# Mutating a minibinder against a LexA repressor DNA-binding domain-containing protein

The target is a LexA repressor DNA-binding domain-containing protein from Bacteroidota.

Target sequence: MRLASGNRRFRQSHVSLYSAILMYHDRASCQNPFRVSRRELMKHSAIRSYATYHKCMGELIANGLIEYEPSYHPNLASRVTLLNNNGEL

Starting binder: MKKKKKKKKKEIEIIMDLIEQLYAEDKDDDDGEDFFKFVRFFIKYAKKNPKILRKLLKFLLKLL

Structure prediction before any mutation:
Amino acid sequence: MRLASGNRRFRQSHVSLYSAILMYHDRASCQNPFRVSRRELMKHSAIRSYATYHKCMGELIANGLIEYEPSYHPNLASRVTLLNNNGEL
Amino acid sequence: MKKKKKKKKKEIEIIMDLIEQLYAEDKDDDDGEDFFKFVRFFIKYAKKNPKILRKLLKFLLKLL
């Protein structure tokens, strides 16, 4: 399955966001799920727009690359589950 | 001949080529330079963990 092919900037953001997720997963000793904040992911992915971040995140989820559970509490980071390329853990 | 160095070097070269292709497609975007900096940092980090490098490569191939 191909991601949005008509937006080149979007593809760069998908690569950088997924790479940041991989890095934080490794920092969490490859635990699933692991906690990482939107701020951390946006900083290390070089995504400056929340709209871009949200859209990229949604597309990674839709393609079965990750699972994302947002936190409803301001003091808790969101939980992310890293899936393999086939949608498996 | 050192197979381990040659194989890892080839994977990194493939990743850099795919990233350069993405950058060339988006050459009017200021975010392109920040993207390159991030990816170079990430590749240095991923050299310590080849599983991460392979996941990134698989993802790049599907994206392109």

Every structure here is computed rather than measured, as is every verdict on whether a mutation strengthens, weakens or maintains binding.

## 1. K55R and L63F

With K55R and L63F, both in its third helix, the binder is predicted to bind better. The starting design has no reliable placement on the target, but this mutant does. Its R55 lies against target L22 and L82, while F63 nestles among target F10, N63 and L65. An aromatic ring plausibly suits that largely hydrophobic patch, though the two mutations share the credit. This mutant becomes the baseline.

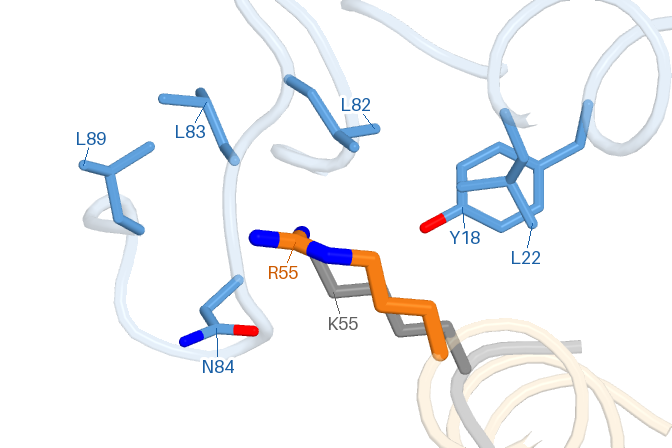
K55R near target Y18, L22 and L82, with the old side chain in gray, the new one in orange and target residues in blue. In every panel, a dashed line is a polar contact in that particular model; the text counts only contacts that most of the models share.

## 2. K51R

K51R, also in the third helix, leaves predicted binding about the same. Neither lysine nor arginine keeps a lasting contact with the target here, so exchanging one positive charge for another probably matters little. The baseline keeps K51.

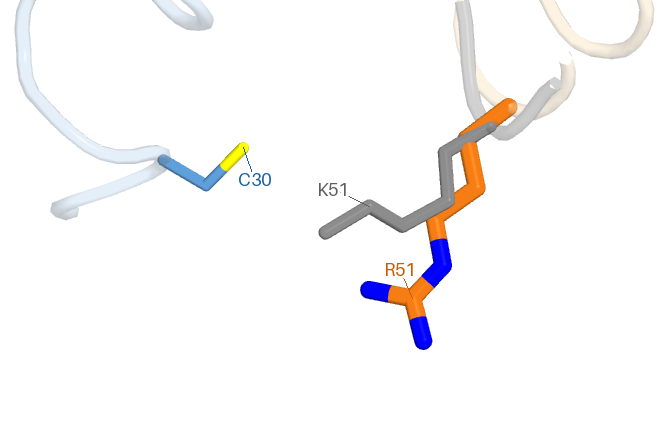
K51R, shown with target C30.

## 3. D31N

The D31N mutant, altered in the loop between the first two helices, is predicted to bind better. The aspartate hydrogen-bonds to target S13, whereas the asparagine bonds to S16 and rests against A46. A neutral amide can both donate and accept hydrogen bonds, which may fit this uncharged spot more comfortably. Farther off, binder K62 gains a hydrogen bond to the backbone of target N85. D31N joins the baseline.

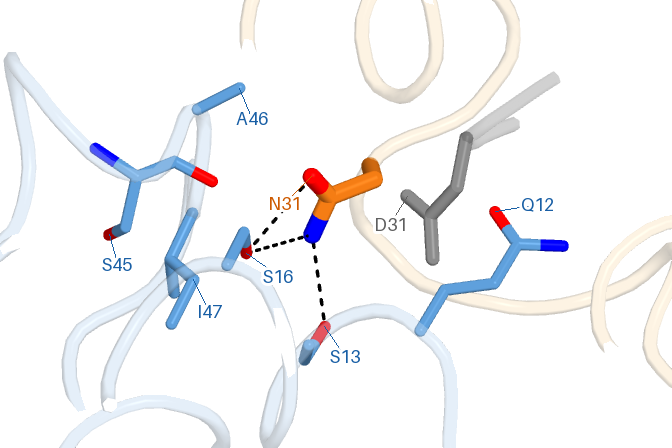
D31N beside target S13, S16 and A46.

## 4. L64F

L64F, at the binder's last residue, makes no real difference to predicted binding. The leucine touches target F10. Phenylalanine keeps that contact, reaches R11 and V15, and forms a main-chain hydrogen bond with target L3. The contacts don't explain why this brings no gain, and L64 stays.

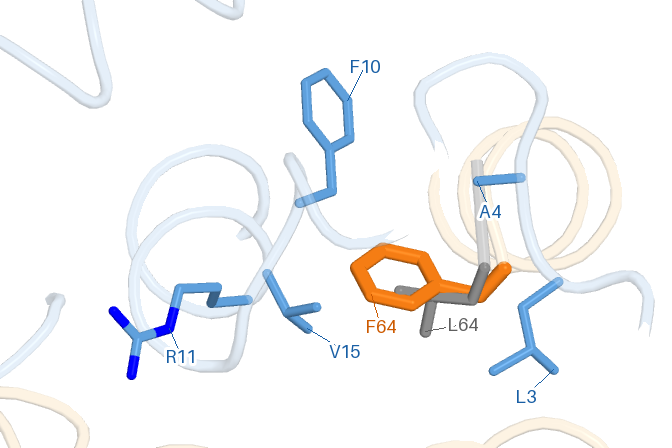
L64F among target L3, F10, R11 and V15.

## 5. F63I

Swap in F63I and the binder is predicted to bind worse. Phenylalanine spans target F10, N63 and L65, but isoleucine reaches only F10. Next door, binder L64 loses F10 and K62 trades its bond to the backbone of target N85 for one to N63. Hydrophobicity alone seems insufficient here, with the breadth of the ring probably counting too. The baseline keeps F63.

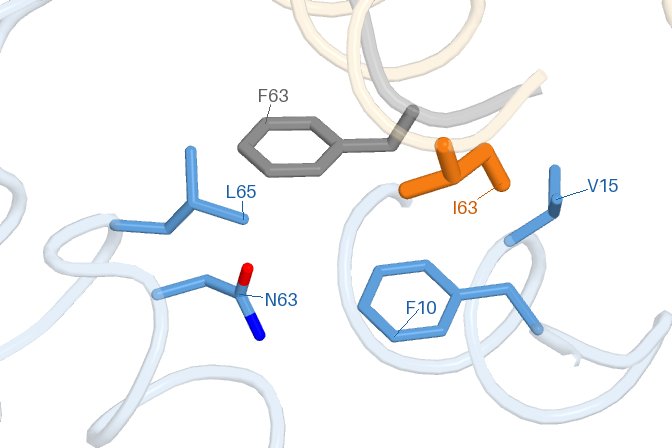
F63I with target F10, N63 and L65.

## 6. L60A and F63M

Together, L60A and F63M in the third helix give a mutant predicted to bind far worse. Alanine gives up the leucine's contact with target V15, and methionine, like isoleucine before it, holds only F10. Binder L22 and F35 also come away from V15. The likely cause is a general loosening of the hydrophobic contacts, though the blame can't be divided. Neither mutation is kept.

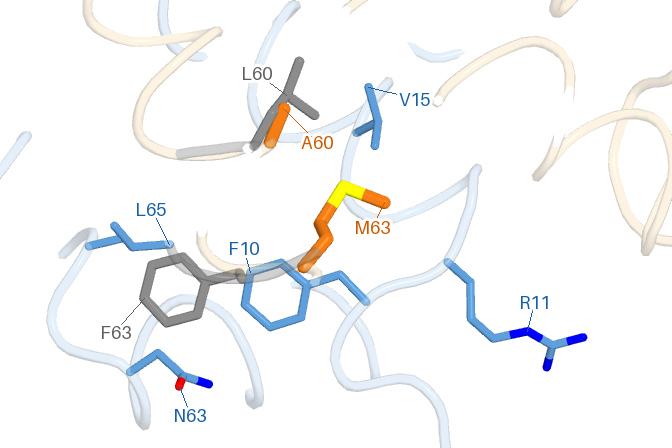
L60A and F63M near target F10, V15, N63 and L65.

## 7. D30E

The loop mutation D30E is predicted to bind about as well as the baseline. Aspartate hydrogen-bonds to the backbone of target R48 and S49 and sits against R48 and T52. The longer glutamate only grazes I47, R48 and T52. The lost bonds carry no evident cost in this design, which the contacts leave unexplained. D30 remains.

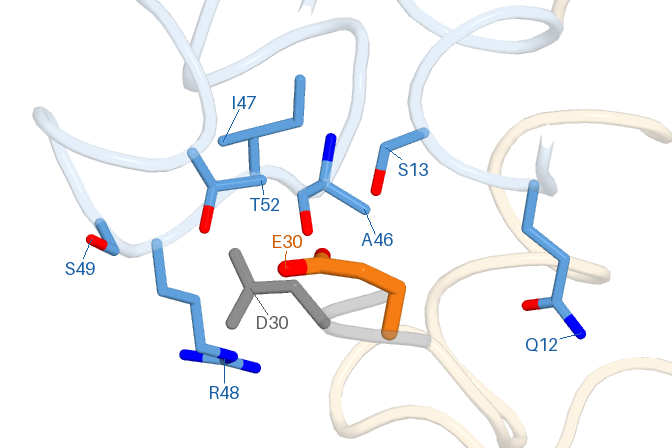
D30E alongside target I47, R48, S49 and T52.

## 8. I19D and L22A

A mutant carrying I19D and L22A in the first helix is predicted to bind far worse, and no longer settles into a dependable pose. In the baseline, binder I19 brushes target V15, and binder L22 lies across R11, Q12 and V15. Putting a charge near a hydrophobic valine could be costly, as could shrinking the leucine, and either might disturb the binder's own fold. Both are dropped.

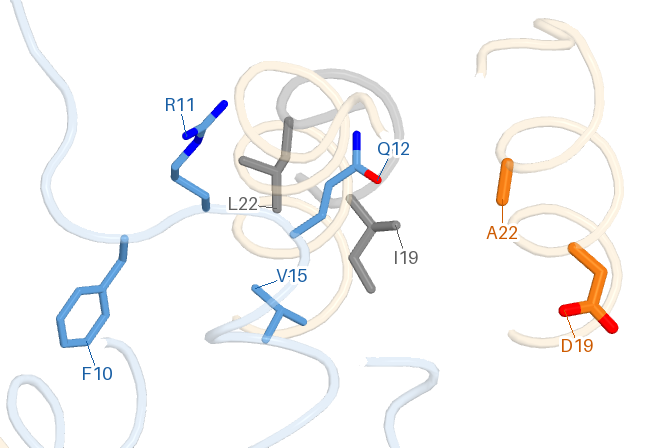
I19D and L22A near target R11, Q12 and V15, with the mutant laid onto the earlier design's pose.

## 9. Y23S and D29N

Predicted binding holds roughly steady with Y23S in the first helix and D29N in the following loop. Tyrosine only skims target Q12, while serine hydrogen-bonds to it. Asparagine also bonds to Q12, but gives up the aspartate's salt bridge with target R11 and its contacts with S13. Gains and losses may cancel, or these polar contacts may simply be worth little. The baseline is unchanged.

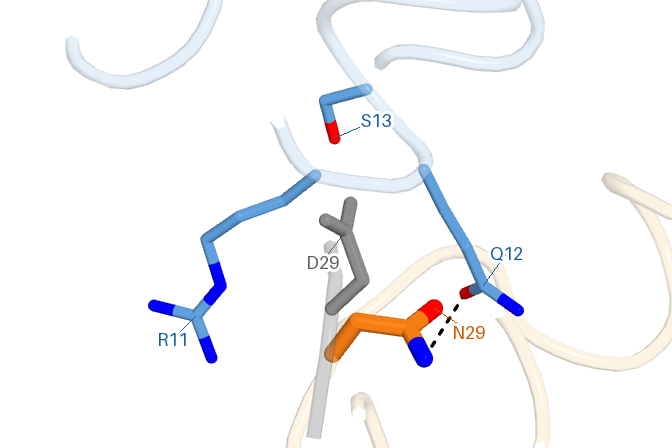
D29N next to target R11, Q12 and S13.

## 10. F41Y and F59T

F41Y in the second helix and F59T in the third yield a mutant predicted to bind worse. Either ring at position 41 touches target M23. The larger change is at 59, where phenylalanine fills a pocket lined by target F10, H14, V15, Y18, L60 and L65. Threonine retains only Y18 and L65 from that lining, adding hydrogen bonds to Y18 and N85. The lost nonpolar contact is the likelier culprit, though this pair can't prove it. Neither mutation carries forward.

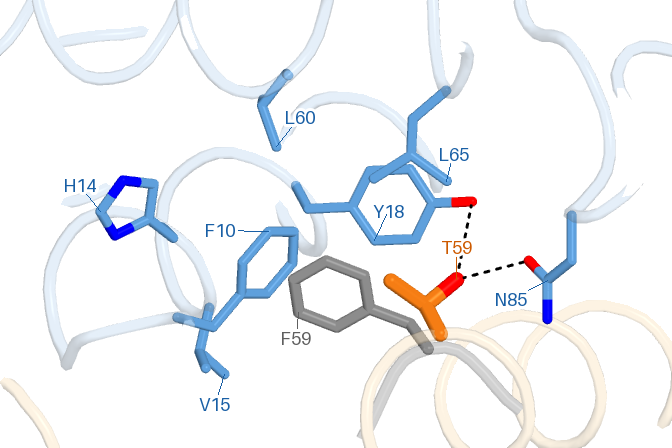
F59T amid target F10, H14, V15, Y18, L60, L65 and N85.

## 11. F59H

On its own, F59H is predicted to bind far worse, leaving the binder without a trustworthy pose. Histidine is still a flat ring, but it is smaller than phenylalanine, and its nitrogens need hydrogen-bond partners when buried. The pocket around target F10, V15, L60 and L65 appears to want a large, nonpolar occupant. F59 stays.

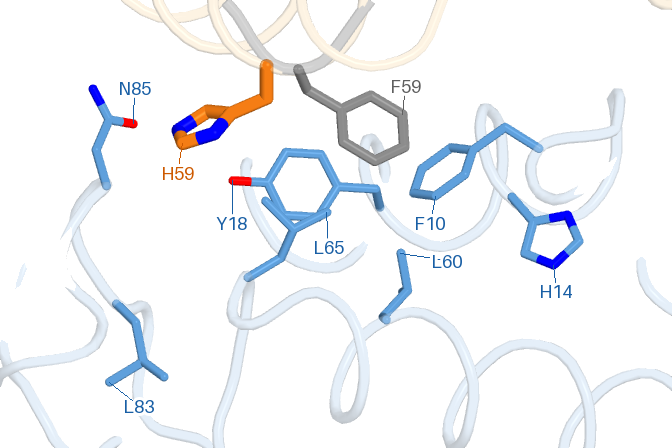
F59H with target F10, H14, Y18, L60 and L65.

## 12. G32P and K58R

Combining G32P, at the start of the second helix, with K58R in the third produces a mutant predicted to bind better. Glycine hardly reaches target Q12, whereas proline fits against Q12, S13 and A46. Proline is often comfortable at the start of a helix and may also stiffen this junction. At 58, the lysine's contact with target N85 gives way to arginine lying against L89 and hydrogen-bonding to its backbone. Either could be responsible, and both enter the baseline.

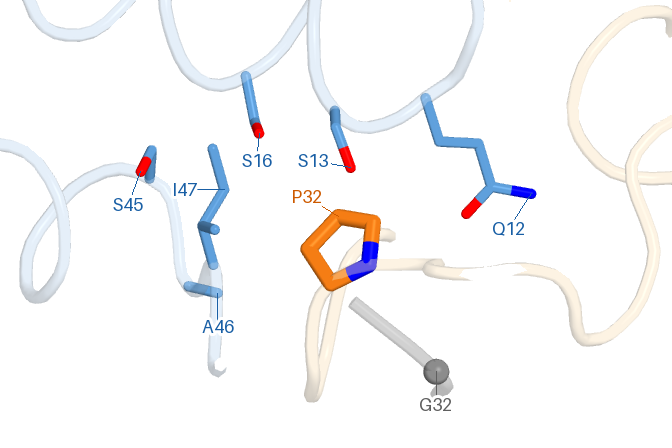
G32P near target Q12, S13 and A46, with the old binder laid onto the new pose.

## 13. D30E

On the updated baseline, D30E is predicted to bind worse. Aspartate here just touches target T52. Glutamate does more, contacting I47 and hydrogen-bonding to Q12, T52 and the backbone of R48. However, binder D26 loses its hold on target Q12 as D28 moves in. Perhaps the proline-containing baseline accommodates the longer side chain less easily than the earlier one did, but the contacts give no firm answer. D30 is retained.

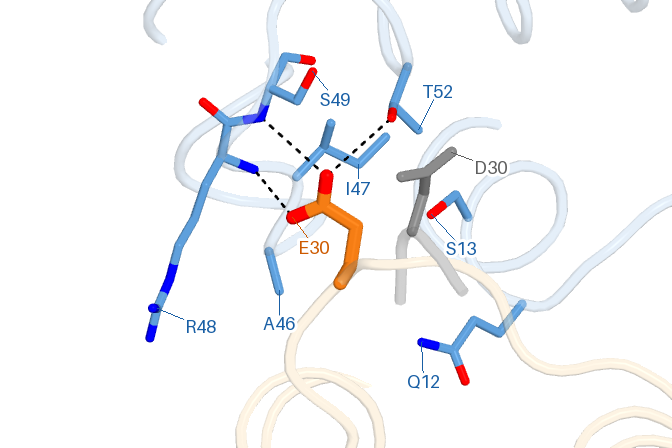
D30E with target Q12, I47, R48 and T52.

## 14. N49E and L60R

The mutant with N49E, in the loop before the third helix, and L60R is predicted to bind far worse, and no convincing pose emerges. Binder N49 hydrogen-bonds to target D26, so glutamate would set one negative charge against another. Binder L60 leans on target V15, an unpromising neighbor for arginine. Either mismatch could account for the result, and both mutations are discarded.

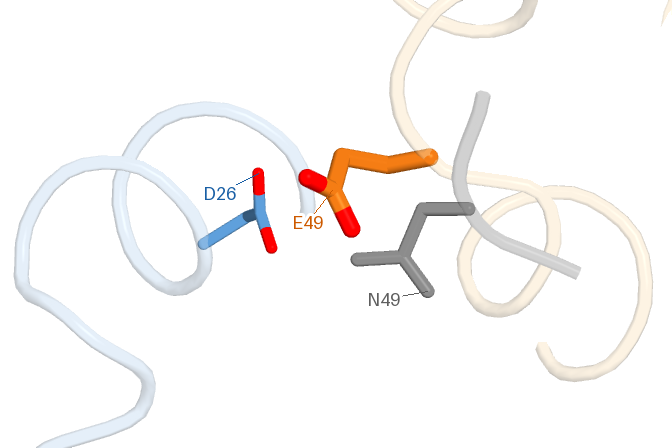
N49E, shown with target D26.

## 15. D30E and K51R

Pairing D30E with K51R gives a mutant predicted to bind worse. Glutamate adds a hydrogen bond to target T52, and R51 comes just within reach of target C30. Binder D26 again loses contact with target Q12, and a new salt bridge from binder D34 to target R48 evidently doesn't compensate. Since D30E alone sets this baseline back and K51R was neutral earlier, the glutamate is the likelier cause. The baseline stands.

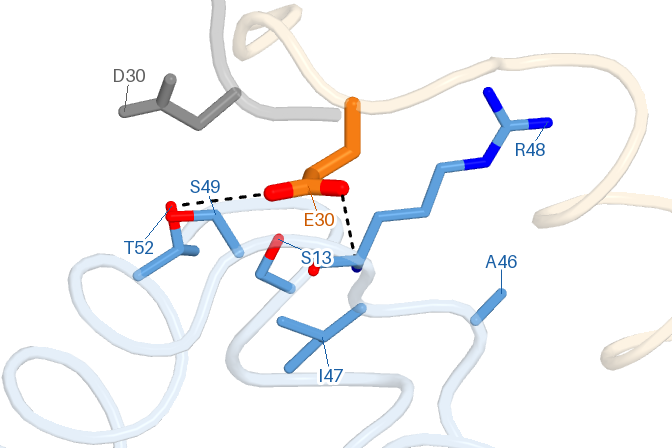
D30E near target R48, S49 and T52.

## 16. D34G and F35Q

With D34G and F35Q in the second helix, the binder is predicted to bind far better. D34 has no lasting target contact, and glycine only grazes A46. Phenylalanine at 35 lies against target Q12 and V15. Glutamine instead tucks among Q12, S13, S16 and A46, hydrogen-bonding to both the side chain and backbone of S13. An amide looks well matched to this serine-rich surface, while glycine may make room or relieve the charge crowding in an acidic stretch of the binder.

In the first helix, binder L18 now meets target M1, and Q21 bonds to the backbone of M1 and L3. Both mutations pass into the baseline.

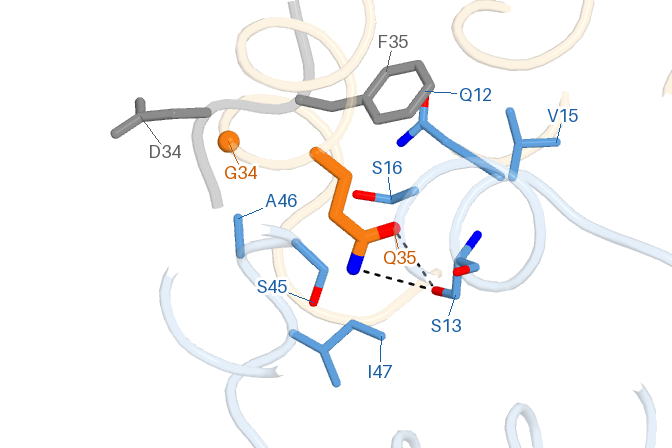
D34G and F35Q near target Q12, S13, S16 and A46.

## 17. Q35F and I52L

Q35F, accompanied by I52L in the third helix, is predicted to bind worse. Phenylalanine returns to target Q12 and V15, forfeiting the hydrogen bonds to S13, and the contacts of binder L18 and Q21 with the target's N-terminus disappear. Leucine at 52 keeps target D26 and adds L22. Because G34 is still present, the result points to a role for Q35 itself, although I52L clouds the comparison. Neither mutation is adopted.

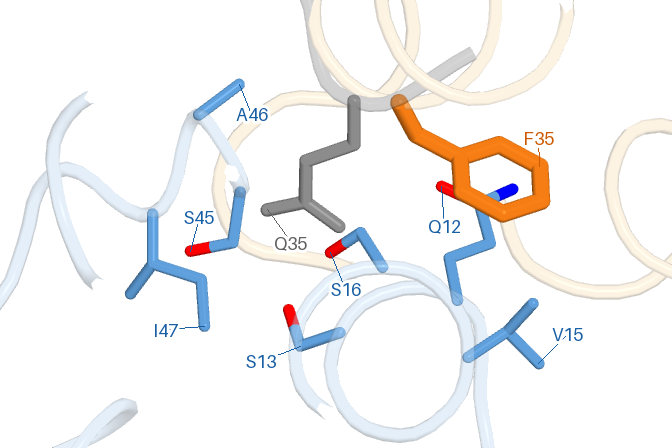
Q35F beside target Q12, S13, V15 and S16.

## 18. D30Q and F59Y

The D30Q and F59Y mutant is predicted to bind worse. In this baseline, binder D30 hydrogen-bonds to the backbone of target R48 and S49 and to the side chains of S49 and T52, whereas glutamine merely touches T52. Tyrosine at 59 keeps target V15, Y18 and L65 but loses F10, H14 and L60, perhaps because its hydroxyl prevents the ring from seating as deeply. Both sites lose contacts, so neither can be singled out. The baseline keeps D30 and F59.

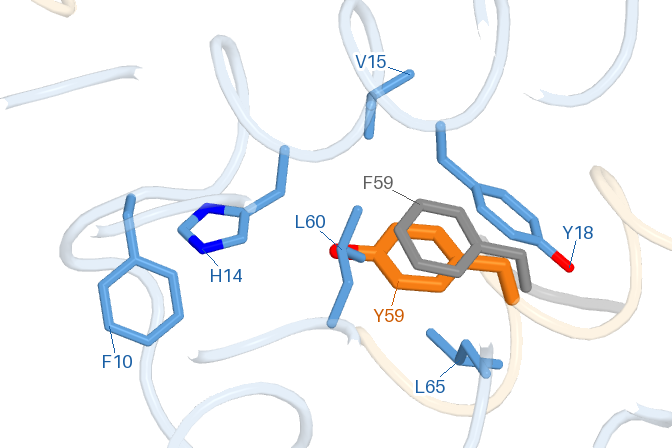
F59Y among target F10, H14, V15, Y18, L60 and L65.

## 19. D26S and L56M

D26S in the first loop and L56M in the third helix leave predicted binding essentially level. Serine still touches target Q12 but lacks the aspartate's salt bridges to R8 and R11. Methionine sits against target S19, which leucine only brushes. Binder L18 and Q21 also let go of the target's N-terminus. Those contacts may be dispensable, or methionine may offset their loss. The baseline stays as it is.

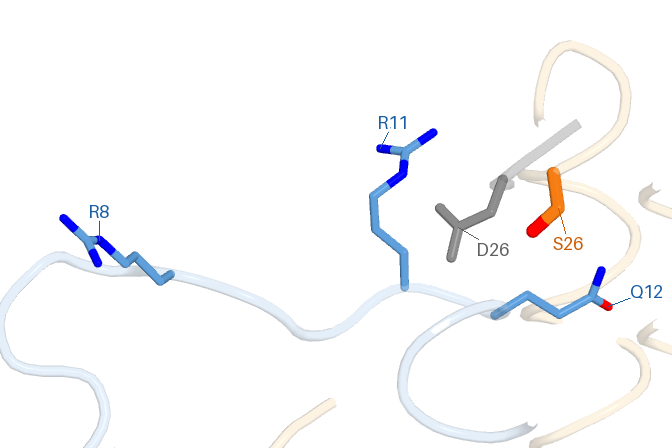
D26S with target R8, R11 and Q12.

## What this target wants

The best design is the mutant from trial 16, carrying D31N, G32P, D34G, F35Q, K55R, K58R and L63F. It is predicted to bind far better than the starting design, and its modelled interface is a confident one.

Final binder: MKKKKKKKKKEIEIIMDLIEQLYAEDKDDDNPEGQFKFVRFFIKYAKKNPKILRRLLRFLLKFL

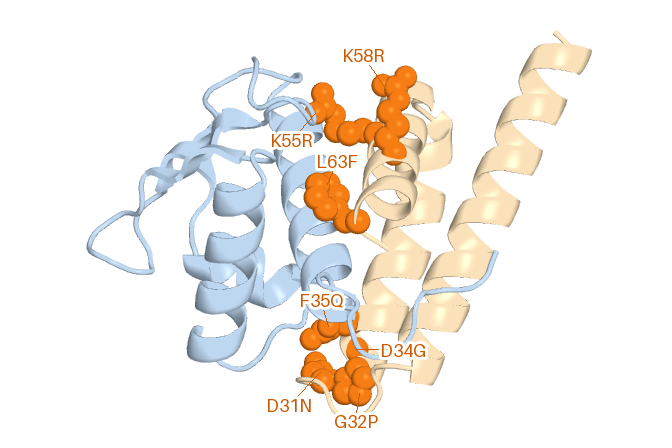
The final complex, with the target in pale blue, the binder in pale orange and side chains that differ from the start as orange spheres.

Above all, the predictions favor a hydrophobic anchor on the binder's third helix: phenylalanine at 59 in the pocket between target F10, Y18 and L65, and another at 63 against F10, N63 and L65. Binder L22 and L60 cover target V15, and R55 lies along Y18, L22 and L82, though these were only changed in pairs. From the second helix, F38, F42 and Y45 surround target M23, a modelled contact that no mutant tests.

Around target Q12, S13, S16 and A46, the predictions favor neutral amides: asparagine at binder 31 and probably glutamine at 35, alongside P32 and G34. Short aspartate is the preferred residue at 30, facing target R48, S49 and T52. The salt bridges to target R8 and R11 look more negotiable.

The changes that the predictions disfavor are smaller or more polar residues at binder 59, aliphatic replacements at 63, and longer side chains at 30 in the later designs. On the evidence of paired mutations, they also argue against placing a charge or leaving a gap near target V15, and against an acid opposite target D26.